# Antibody variants against a bacterial lipoyl-binding domain-containing protein

The target was a bacterial lipoyl-binding domain-containing protein: MEKITVKIPQMGLTTEEVTLDEWLVSEGDSVSAGDVLANLQADKAIIELEAPIAGTVVELLVPADDEELLEIGAPVAILDC

The starting antibody Fv, numbered sequentially along each chain, was: VH: QVQLQESGPGLVKPSETLSLTCTVSGFPVSRRAWHWVRQAPGKGLEWLGVIDKDGRTEYNTPFTSRLTISVDTSKNQFSLKLSSVTAADTAVYYCARGLNWVIDHWGQGTLVTVSS VL: EIVLTQSPDFQSVTPKEKVTITCRASQSVGYRLHWYQQKPDQSPKLLIKHADLLESGIPSRFSGSGSGTDFTLTINSLEAEDAATYYCQQRRSSPWTFGQGTKLEIK

Here is the predicted structure of the unmutated complex.
């Protein structure tokens, strides 16, 4: 098993925090590099969180809701590649 | 650098309400989730509850009827009220910050003794 | 409610030795298991998040492993300052329970 931790990516010089509005995948799903895993909200924009590599979704570490802001670099999912 | 400081009475009489405030420095209280955790003398950590950035609360099961967590954004504080206390509520009470779905920073803690 | 059981409750340890502490969950928590260190008369401090991710500023002699129900915290060359009580916490299912703690003392 090669575990890859998916993290909130740098999206621009001024974006520091996002919410995770919706997961578009479930644990157990197979994904390809570039597949959209989630919709993130940064201020007024929806930004797509993409899979960095092909793999199987092992775990979604955070819920899809706005309970807590996520910083750039926050771990949010685990893929098995 | 975020700092958390608990304040409130160190002695509370049985059957009364324990009331604590956590003052947050270095970060707006409205932008994070905030937790209360306690530790009875010589015992382990016990999670009490959380308030999220939208004001929604969640409490540990034994406390659902006695515990209230609230936020005062104008003072950059959040608070705990625990009603109908007994000696079993004697503990060090910690406020703590939730970030990235982990508790990443803890206050200093304040001892509250419930005694006649 | 998910119960976390740590082992051992207490251990006398010698500096420079490798120390392991375990945490067993009553049901699977995936990787949503975190470790905290509490030195005597101090507040808890986050050590390891998500089973095996070391928190910034924590010495590399600390590591975590495991998933699901069985987790291990390892101190790979114990230092005297590591004498503390260690707690695991799960964030899979509310209430966000802690283990009962493992106390390490220097021999």
């Amino acid at each position: 098993m090669e575990k890859i931790t998916v993290k909130i990516p740098q999206m621009g010089l001024t974006t520091e925090e996002v919410t995770l509005d919706e997961w578009l995948v479930s644990e157990g799903d197979s994904v390809s590099a570039g597949d959209v895993l989630a919709n993130l909200q940064a201020d007024k924009a929806i930004i797509e969180l993409e899979a960095p590599i092909a793999g199987t979704v092992v775990e979604l570490l955070v819920p899809a809701d706005d309970e807590e802001l996520l910083e750039i670099g926050a771990p949010v999912a685990i893929l098995d590649c | 650098q975020v700092q958390l400081q608990e304040s409130g009475p160190g002695l509370v009489k049985p059957s009364e309400t324990l009331s604590l405030t956590c003052t947050v420095s270095g970060f707006p209280v409205s932008r994070r989730a905030w937790h209360w955790v306690r530790q009875a003398p010589g015992k382990g950590l016990e999670w009490l509850g959380v308030i999220d950035k939208d004001g929604r609360t969640e409490y540990n099961t034994p406390f659902t009827s006695r515990l209230t967590i609230s936020v005062d954004t104008s003072k950059n504080q959040f608070s705990l009220k625990l009603s109908s206390v007994t000696a079993a509520d004697t503990a060090v009470y910690y406020c703590a910050r939730g970030l990235n779905w982990v508790i990443d920073h803890w206050g200093q803690g304040t001892l509250v003794t419930v005694s006649s | 409610e998910i119960v976390l059981t740590q082992s051992p409750d207490f251990q006398s340890v010698t500096p420079k030795e490798k120390v392991t502490i375990t945490c067993r969950a009553s049901q699977s928590v995936g990787y949503r298991l975190h470790w905290y260190q509490q030195k005597p008369d101090q507040s808890p401090k986050l050590l390891i998040k998500h089973a095996d991710l070391l928190e910034s500023g924590i010495p590399s002699r600390f590591s975590g492993s495991g998933s699901g129900t069985d987790f291990t915290l390892t101190i790979n060359s114990l230092e005297a300052e590591d004498a503390a009580t260690y707690y695991c916490q799960q964030r899979r299912s509310s209430p966000w329970t802690f283990g009962q703690g493992t106390k390490l003392e220097i021999k």

None of these binders was made or assayed, so all structures and effects on binding are predictions.

## Light-chain CDR-L1

The first variant carried light-chain Y31I. In the starting design, which served as the initial baseline, Tyr31 lay against target Lys3, Glu59 and Ile78 and formed a backbone hydrogen bond to Glu59. The edit was expected to hurt binding severely. The variant could not be placed reliably on the target, so its contacts were unknown, but a short, branched side chain probably could not span the surface that the ring had covered.

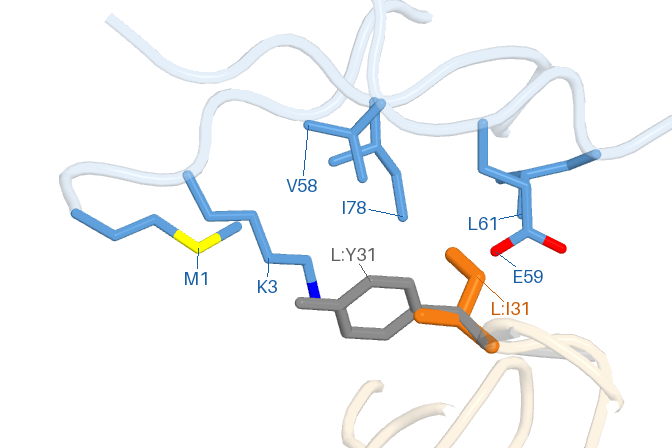
Light-chain Y31I is overlaid on the baseline pose near target Lys3, Glu59 and Ile78, with the old side chain gray, the new one orange and target residues blue. Only one of the repeated predictions is pictured each time, with dashes for its possible hydrogen bonds; the discussion ignores those that don't recur across predictions.

Light-chain Y31G removed the same side chain altogether. This too was expected to hurt greatly, and no dependable complex emerged. Glycine can still make backbone hydrogen bonds, so lost packing or added loop flexibility was the likelier cause.

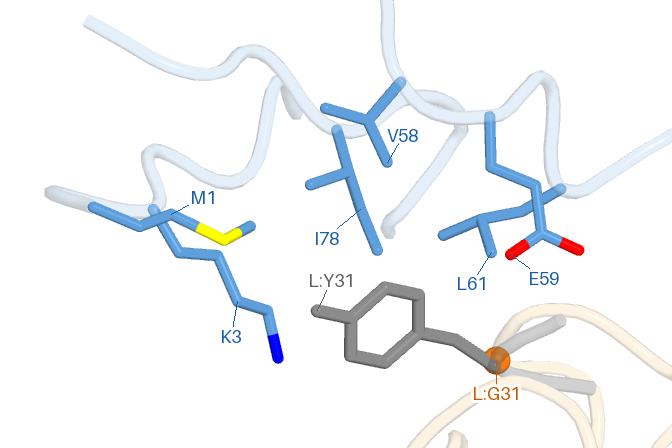
Light-chain Y31G is overlaid on the baseline pose beside target Lys3, Glu59 and Ile78.

## The heavy-chain loops

Heavy-chain R32K exchanged one positive residue for another in CDR-H1, where Arg32 formed salt bridges with target Glu17 and Glu71. The exchange was expected to hurt badly, and it left the binding geometry uncertain. Charge alone seemed insufficient, perhaps because the broad guanidinium group of arginine bridges two carboxylates more readily than the amine of lysine.

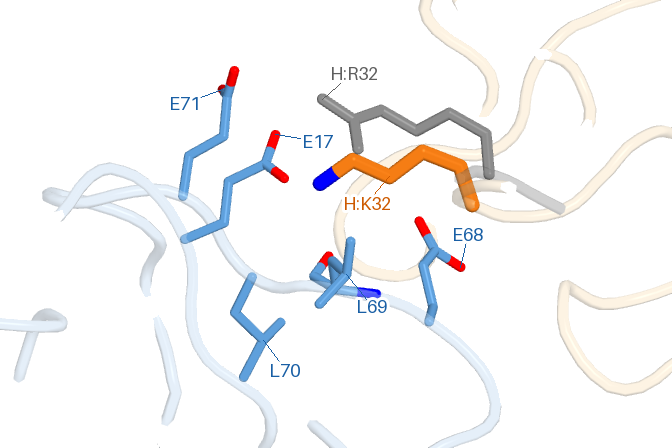
Heavy-chain R32K is superimposed on the baseline pose near target Glu17 and Glu71.

In CDR-H3, heavy-chain N100T replaced an asparagine that touched target Ala74, hydrogen-bonded to the backbone of target Glu71 and bonded through its own backbone to target Glu68. Threonine was expected to hurt substantially. No trustworthy pose was obtained, although its shorter reach and branching near the main chain plausibly suited these bonds poorly.

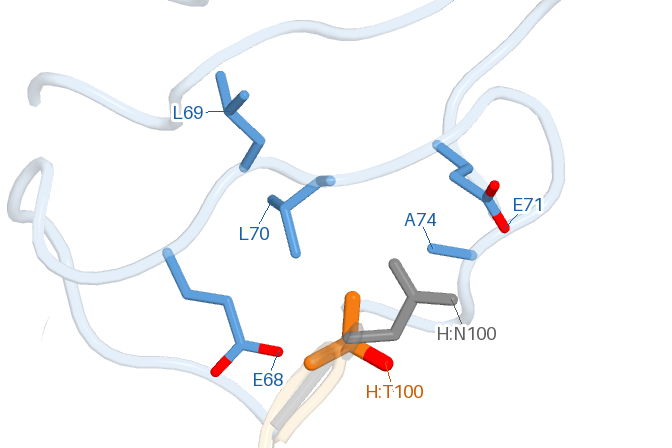
Heavy-chain N100T is superimposed on the baseline pose near target Glu68, Glu71 and Ala74.

Heavy-chain A33D put a carboxylate in CDR-H1, where alanine had only grazed target Glu68. It was expected to hurt severely. The model settled on no reliable arrangement, and repulsion from that glutamate was a reasonable explanation.

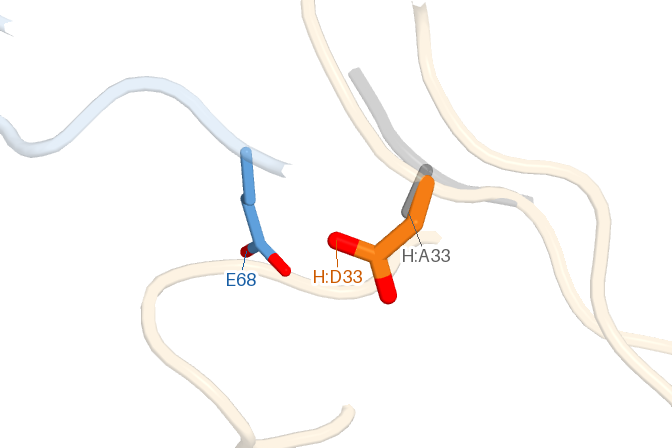
Heavy-chain A33D is laid onto the baseline pose next to target Glu68.

Heavy-chain K53R altered a CDR-H2 lysine that rested against target Glu67, Glu68 and Leu69. This edit was expected to help, and the variant became the baseline. Arg53 contacted target Glu67 and Leu69, forming both a salt bridge with Glu67 and a hydrogen bond to its backbone. These polar contacts apparently outweighed the loss of bonds from light-chain Arg32 to target Glu27 and Leu60.

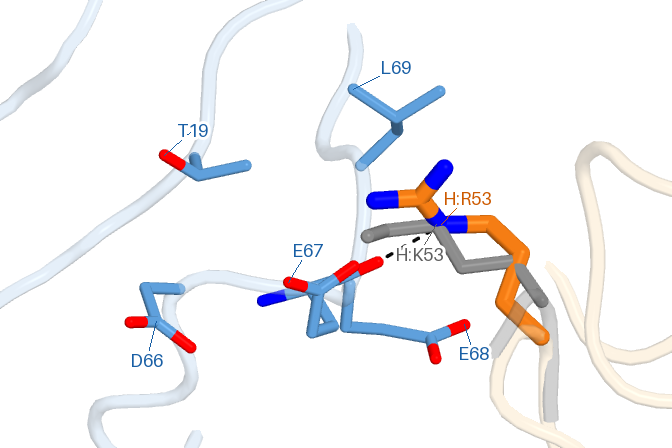
Heavy-chain K53R is shown with target Glu67, Glu68 and Leu69.

## The light-chain periphery

Light-chain G30K added a long, positive side chain at a CDR-L1 glycine that scarcely met target Glu59. The addition was expected to hurt greatly, and the resulting pose was unreliable. Since the charge should have suited a nearby glutamate, the loop may have needed the small size or backbone freedom of glycine.

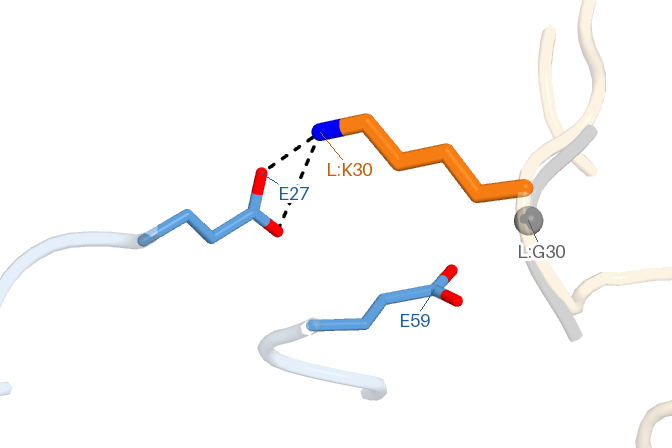
Light-chain G30K is shown with target Glu27 and Glu59.

Light-chain R92N changed a CDR-L3 arginine that had no persistent contact with the target. This variant was also expected to hurt binding badly and gave no convincing complex. Direct contacts did not explain the result, though the arginine may have supplied longer-range attraction to the acidic target.

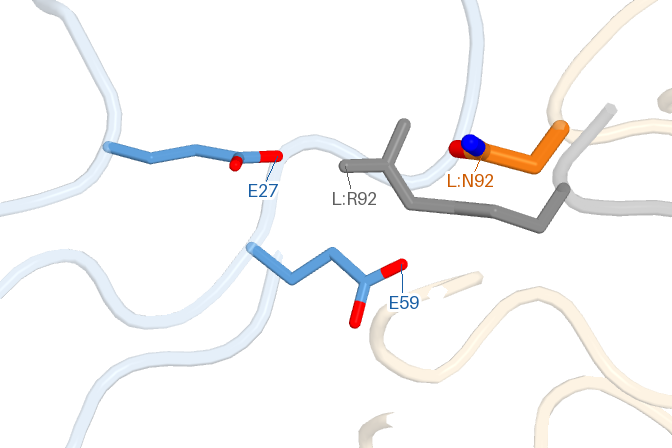
Light-chain R92N appears with target Glu27 and Glu59.

## The target's acidic loop

Heavy-chain A33K placed a positive charge at the alanine that brushed target Glu68. Lysine was expected to help and was carried forward alongside heavy-chain K53R. It formed salt bridges with target Asp65 and Glu68 and leaned on Glu67, while heavy-chain Asn100 gained a hydrogen bond to target Glu71. The contrast with aspartate suggested that this baseline benefited from more positive charge facing the acidic loop.

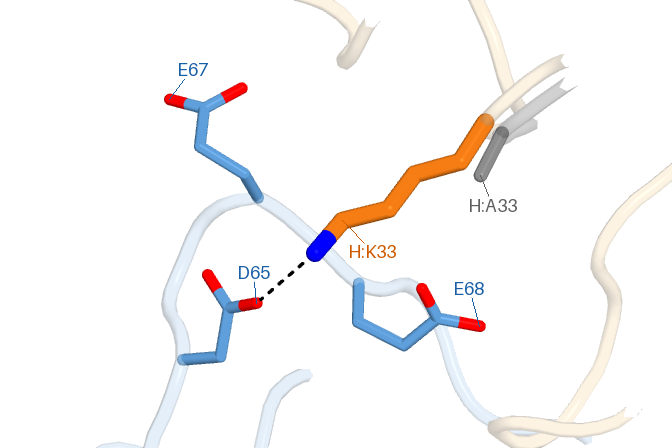
Heavy-chain A33K is shown with target Asp65, Glu67 and Glu68.

Heavy-chain D52N neutralized a CDR-H2 aspartate that sat against the similarly charged target Glu67. The edit was expected to hurt and was not retained. Asn52 hardly reached that glutamate, heavy-chain Arg53 lost its salt bridge to it, and CDR-H3 lost contacts with target Glu68 and Glu71. Any relief of repulsion was apparently too small to offset these losses.

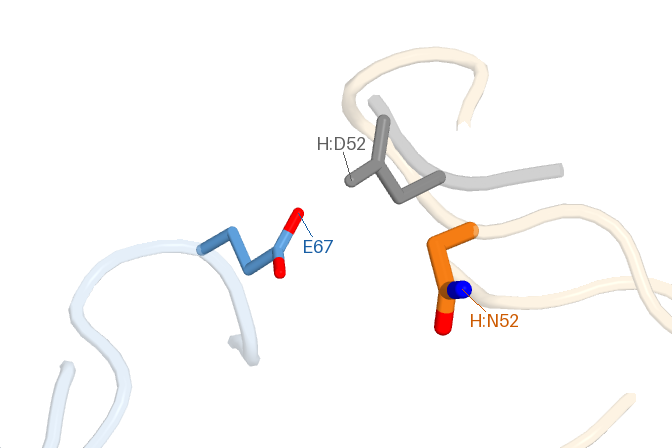
Heavy-chain D52N is drawn beside target Glu67.

## The surface around target Leu61 and the adjoining loop

Light-chain H50V replaced a CDR-L2 histidine that lay on target Leu61 and Pro75. Valine was expected to hurt severely. It kept the Leu61 contact and made a backbone hydrogen bond to target Lys3, but no longer reached Pro75. Heavy-chain contacts with target Glu67 and Glu71 were also lost, suggesting that the smaller residue shifted how the whole Fv sat.

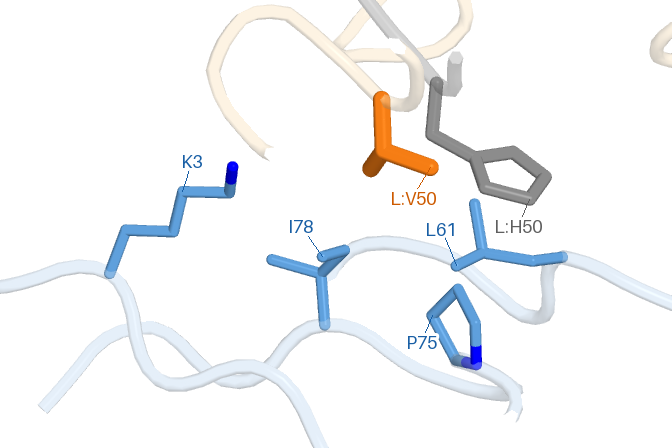
Light-chain H50V is shown with target Lys3, Leu61 and Pro75.

The next variant combined heavy-chain D52N+D54K+W101Y with light-chain R32K. In the baseline model, both aspartates lay close to target Glu67, and Trp101 covered target Val62, Pro63 and Glu68. Light-chain Arg32 paired with target Glu27 and Glu59, touched Leu61 and bonded to the Leu60 backbone. Together the edits were expected to help, and all four entered the baseline.

Heavy-chain Asn52 now hydrogen-bonded to target Glu67, which heavy-chain Lys54 and Arg56 also touched, although the salt bridge from heavy-chain Arg53 was lost. Heavy-chain Tyr101 preserved the aromatic packing, reached target Leu70 and hydrogen-bonded to target Asp65. Light-chain Lys32 kept contacts with target Glu59, Leu60 and Leu61. A more positive CDR-H2 and the tyrosine hydroxyl were both plausible contributors, but no single edit could be credited, and D52N alone had been unfavorable.

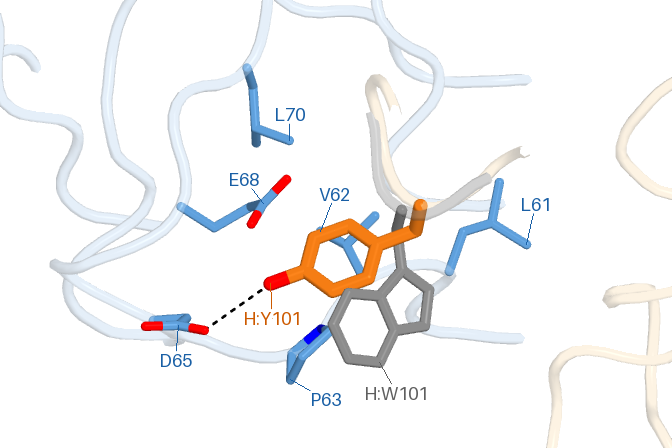
Heavy-chain W101Y is shown with target Val62, Pro63, Asp65, Glu68 and Leu70.

## The light-chain aromatic contacts

Light-chain Y31V substituted the tyrosine that spanned target Lys3, Glu59 and Ile78. Relative to the new baseline, it was expected to hurt. Valine retained the packing and backbone hydrogen bond at Glu59 but reached neither Lys3 nor Ile78, supporting the inference from isoleucine and glycine that this site favored a broad side chain.

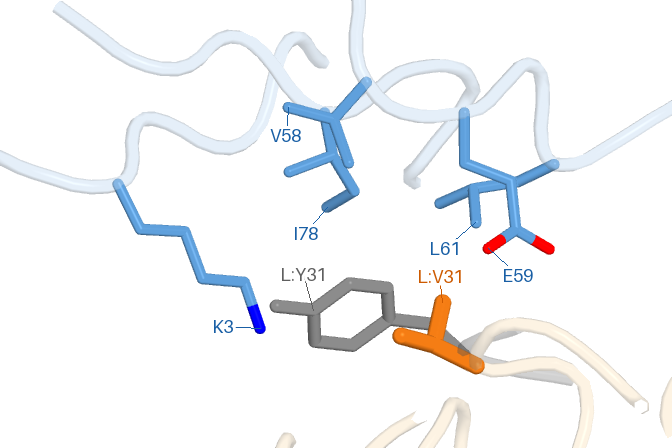
Light-chain Y31V appears with target Lys3, Glu59 and Ile78.

Light-chain H50K put a flexible, charged residue in place of the ring touching target Leu61 and Pro75. The change was expected to hurt, so histidine stayed. Lysine touched both residues, leaving the contacts uninformative. As with valine, the loss of a flat ring may have worsened the fit to this nonpolar patch.

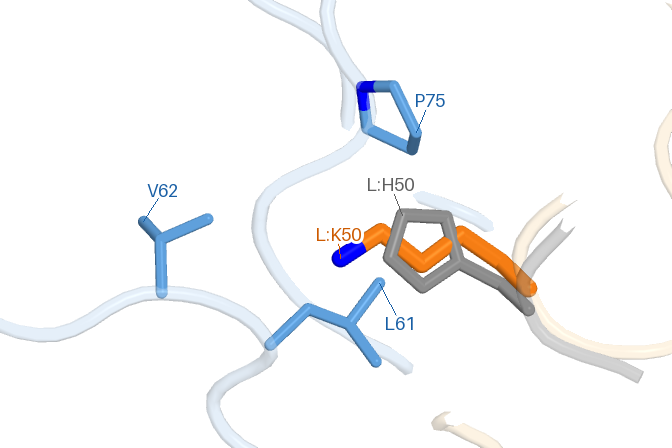
Light-chain H50K is drawn with target Leu61, Val62 and Pro75.

## Heavy-chain CDR-H1

Heavy-chain K33A restored alanine where lysine now lay against target Glu68 and formed a salt bridge with it. The reversion was expected to help and was adopted. Ala33 still touched Glu68, while heavy-chain Arg53 gained contact with that residue and moved its hydrogen bond from the backbone of target Glu67 to that of Asp66. With CDR-H2 now more positive, the charge of Lys33 may have become dispensable, and a small residue may have let the loops settle more closely.

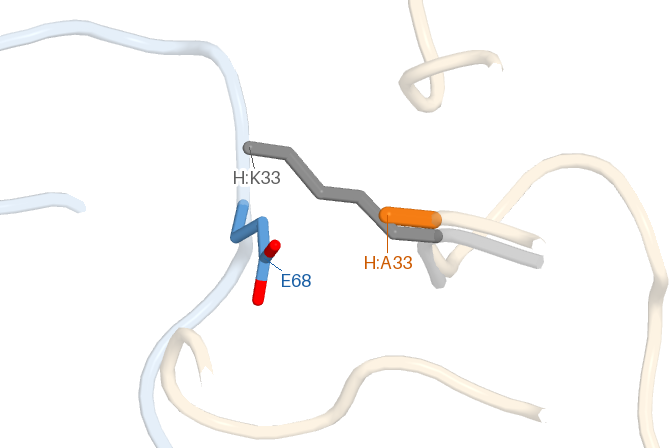
Heavy-chain K33A is shown beside target Glu68.

## The interface as a whole

This last variant was the best overall, differing from the start by heavy-chain D52N+K53R+D54K+W101Y and light-chain R32K. Together these edits were expected to help binding greatly, and the interface was modelled with confidence.

Its sequence was: VH: QVQLQESGPGLVKPSETLSLTCTVSGFPVSRRAWHWVRQAPGKGLEWLGVINRKGRTEYNTPFTSRLTISVDTSKNQFSLKLSSVTAADTAVYYCARGLNYVIDHWGQGTLVTVSS VL: EIVLTQSPDFQSVTPKEKVTITCRASQSVGYKLHWYQQKPDQSPKLLIKHADLLESGIPSRFSGSGSGTDFTLTINSLEAEDAATYYCQQRRSSPWTFGQGTKLEIK

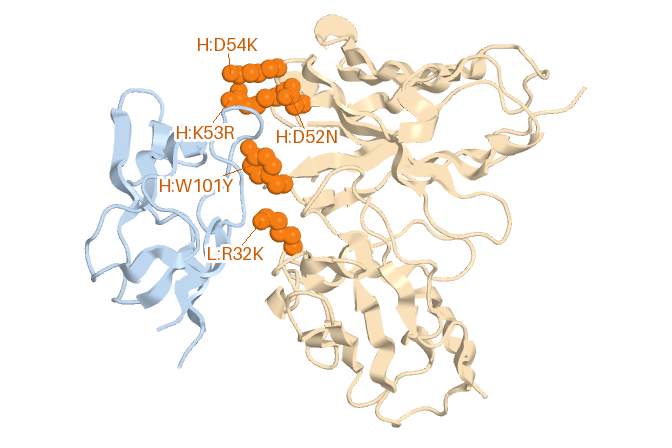
The final complex is shown with the target pale blue, the binder pale orange and side chains that differ from the start as orange spheres.

The predictions favored positive and polar heavy-chain residues facing the target's acidic loops. Heavy-chain Arg31 and Arg32 paired with target Glu17, and Arg32 also with Glu71. In CDR-H2, Arg53 and Lys54 paired with target Asp66, while Asn52 and Arg56 engaged target Glu67. In CDR-H3, Asn100 bonded to the target backbone, and Tyr101 combined packing on target Val62, Pro63 and Leu70 with a hydrogen bond to Asp65. On the light chain, the predictions favored the rings of Tyr31 over target Lys3 and Ile78 and of His50 over target Leu61 and Pro75. Salt bridges from light-chain Lys32 to target Glu59 and from light-chain Asp52 to target Lys3 flanked them.

The predictions disfavored replacing either light-chain ring with the non-aromatic residues tried, and also disfavored light-chain G30K and R92N and heavy-chain R32K, A33D and N100T. Charge was best judged across neighboring loops: heavy-chain Asn52 was favored only in combination with other edits, and heavy-chain position 33 favored lysine while CDR-H2 kept its aspartates but alanine in the later, more positive design.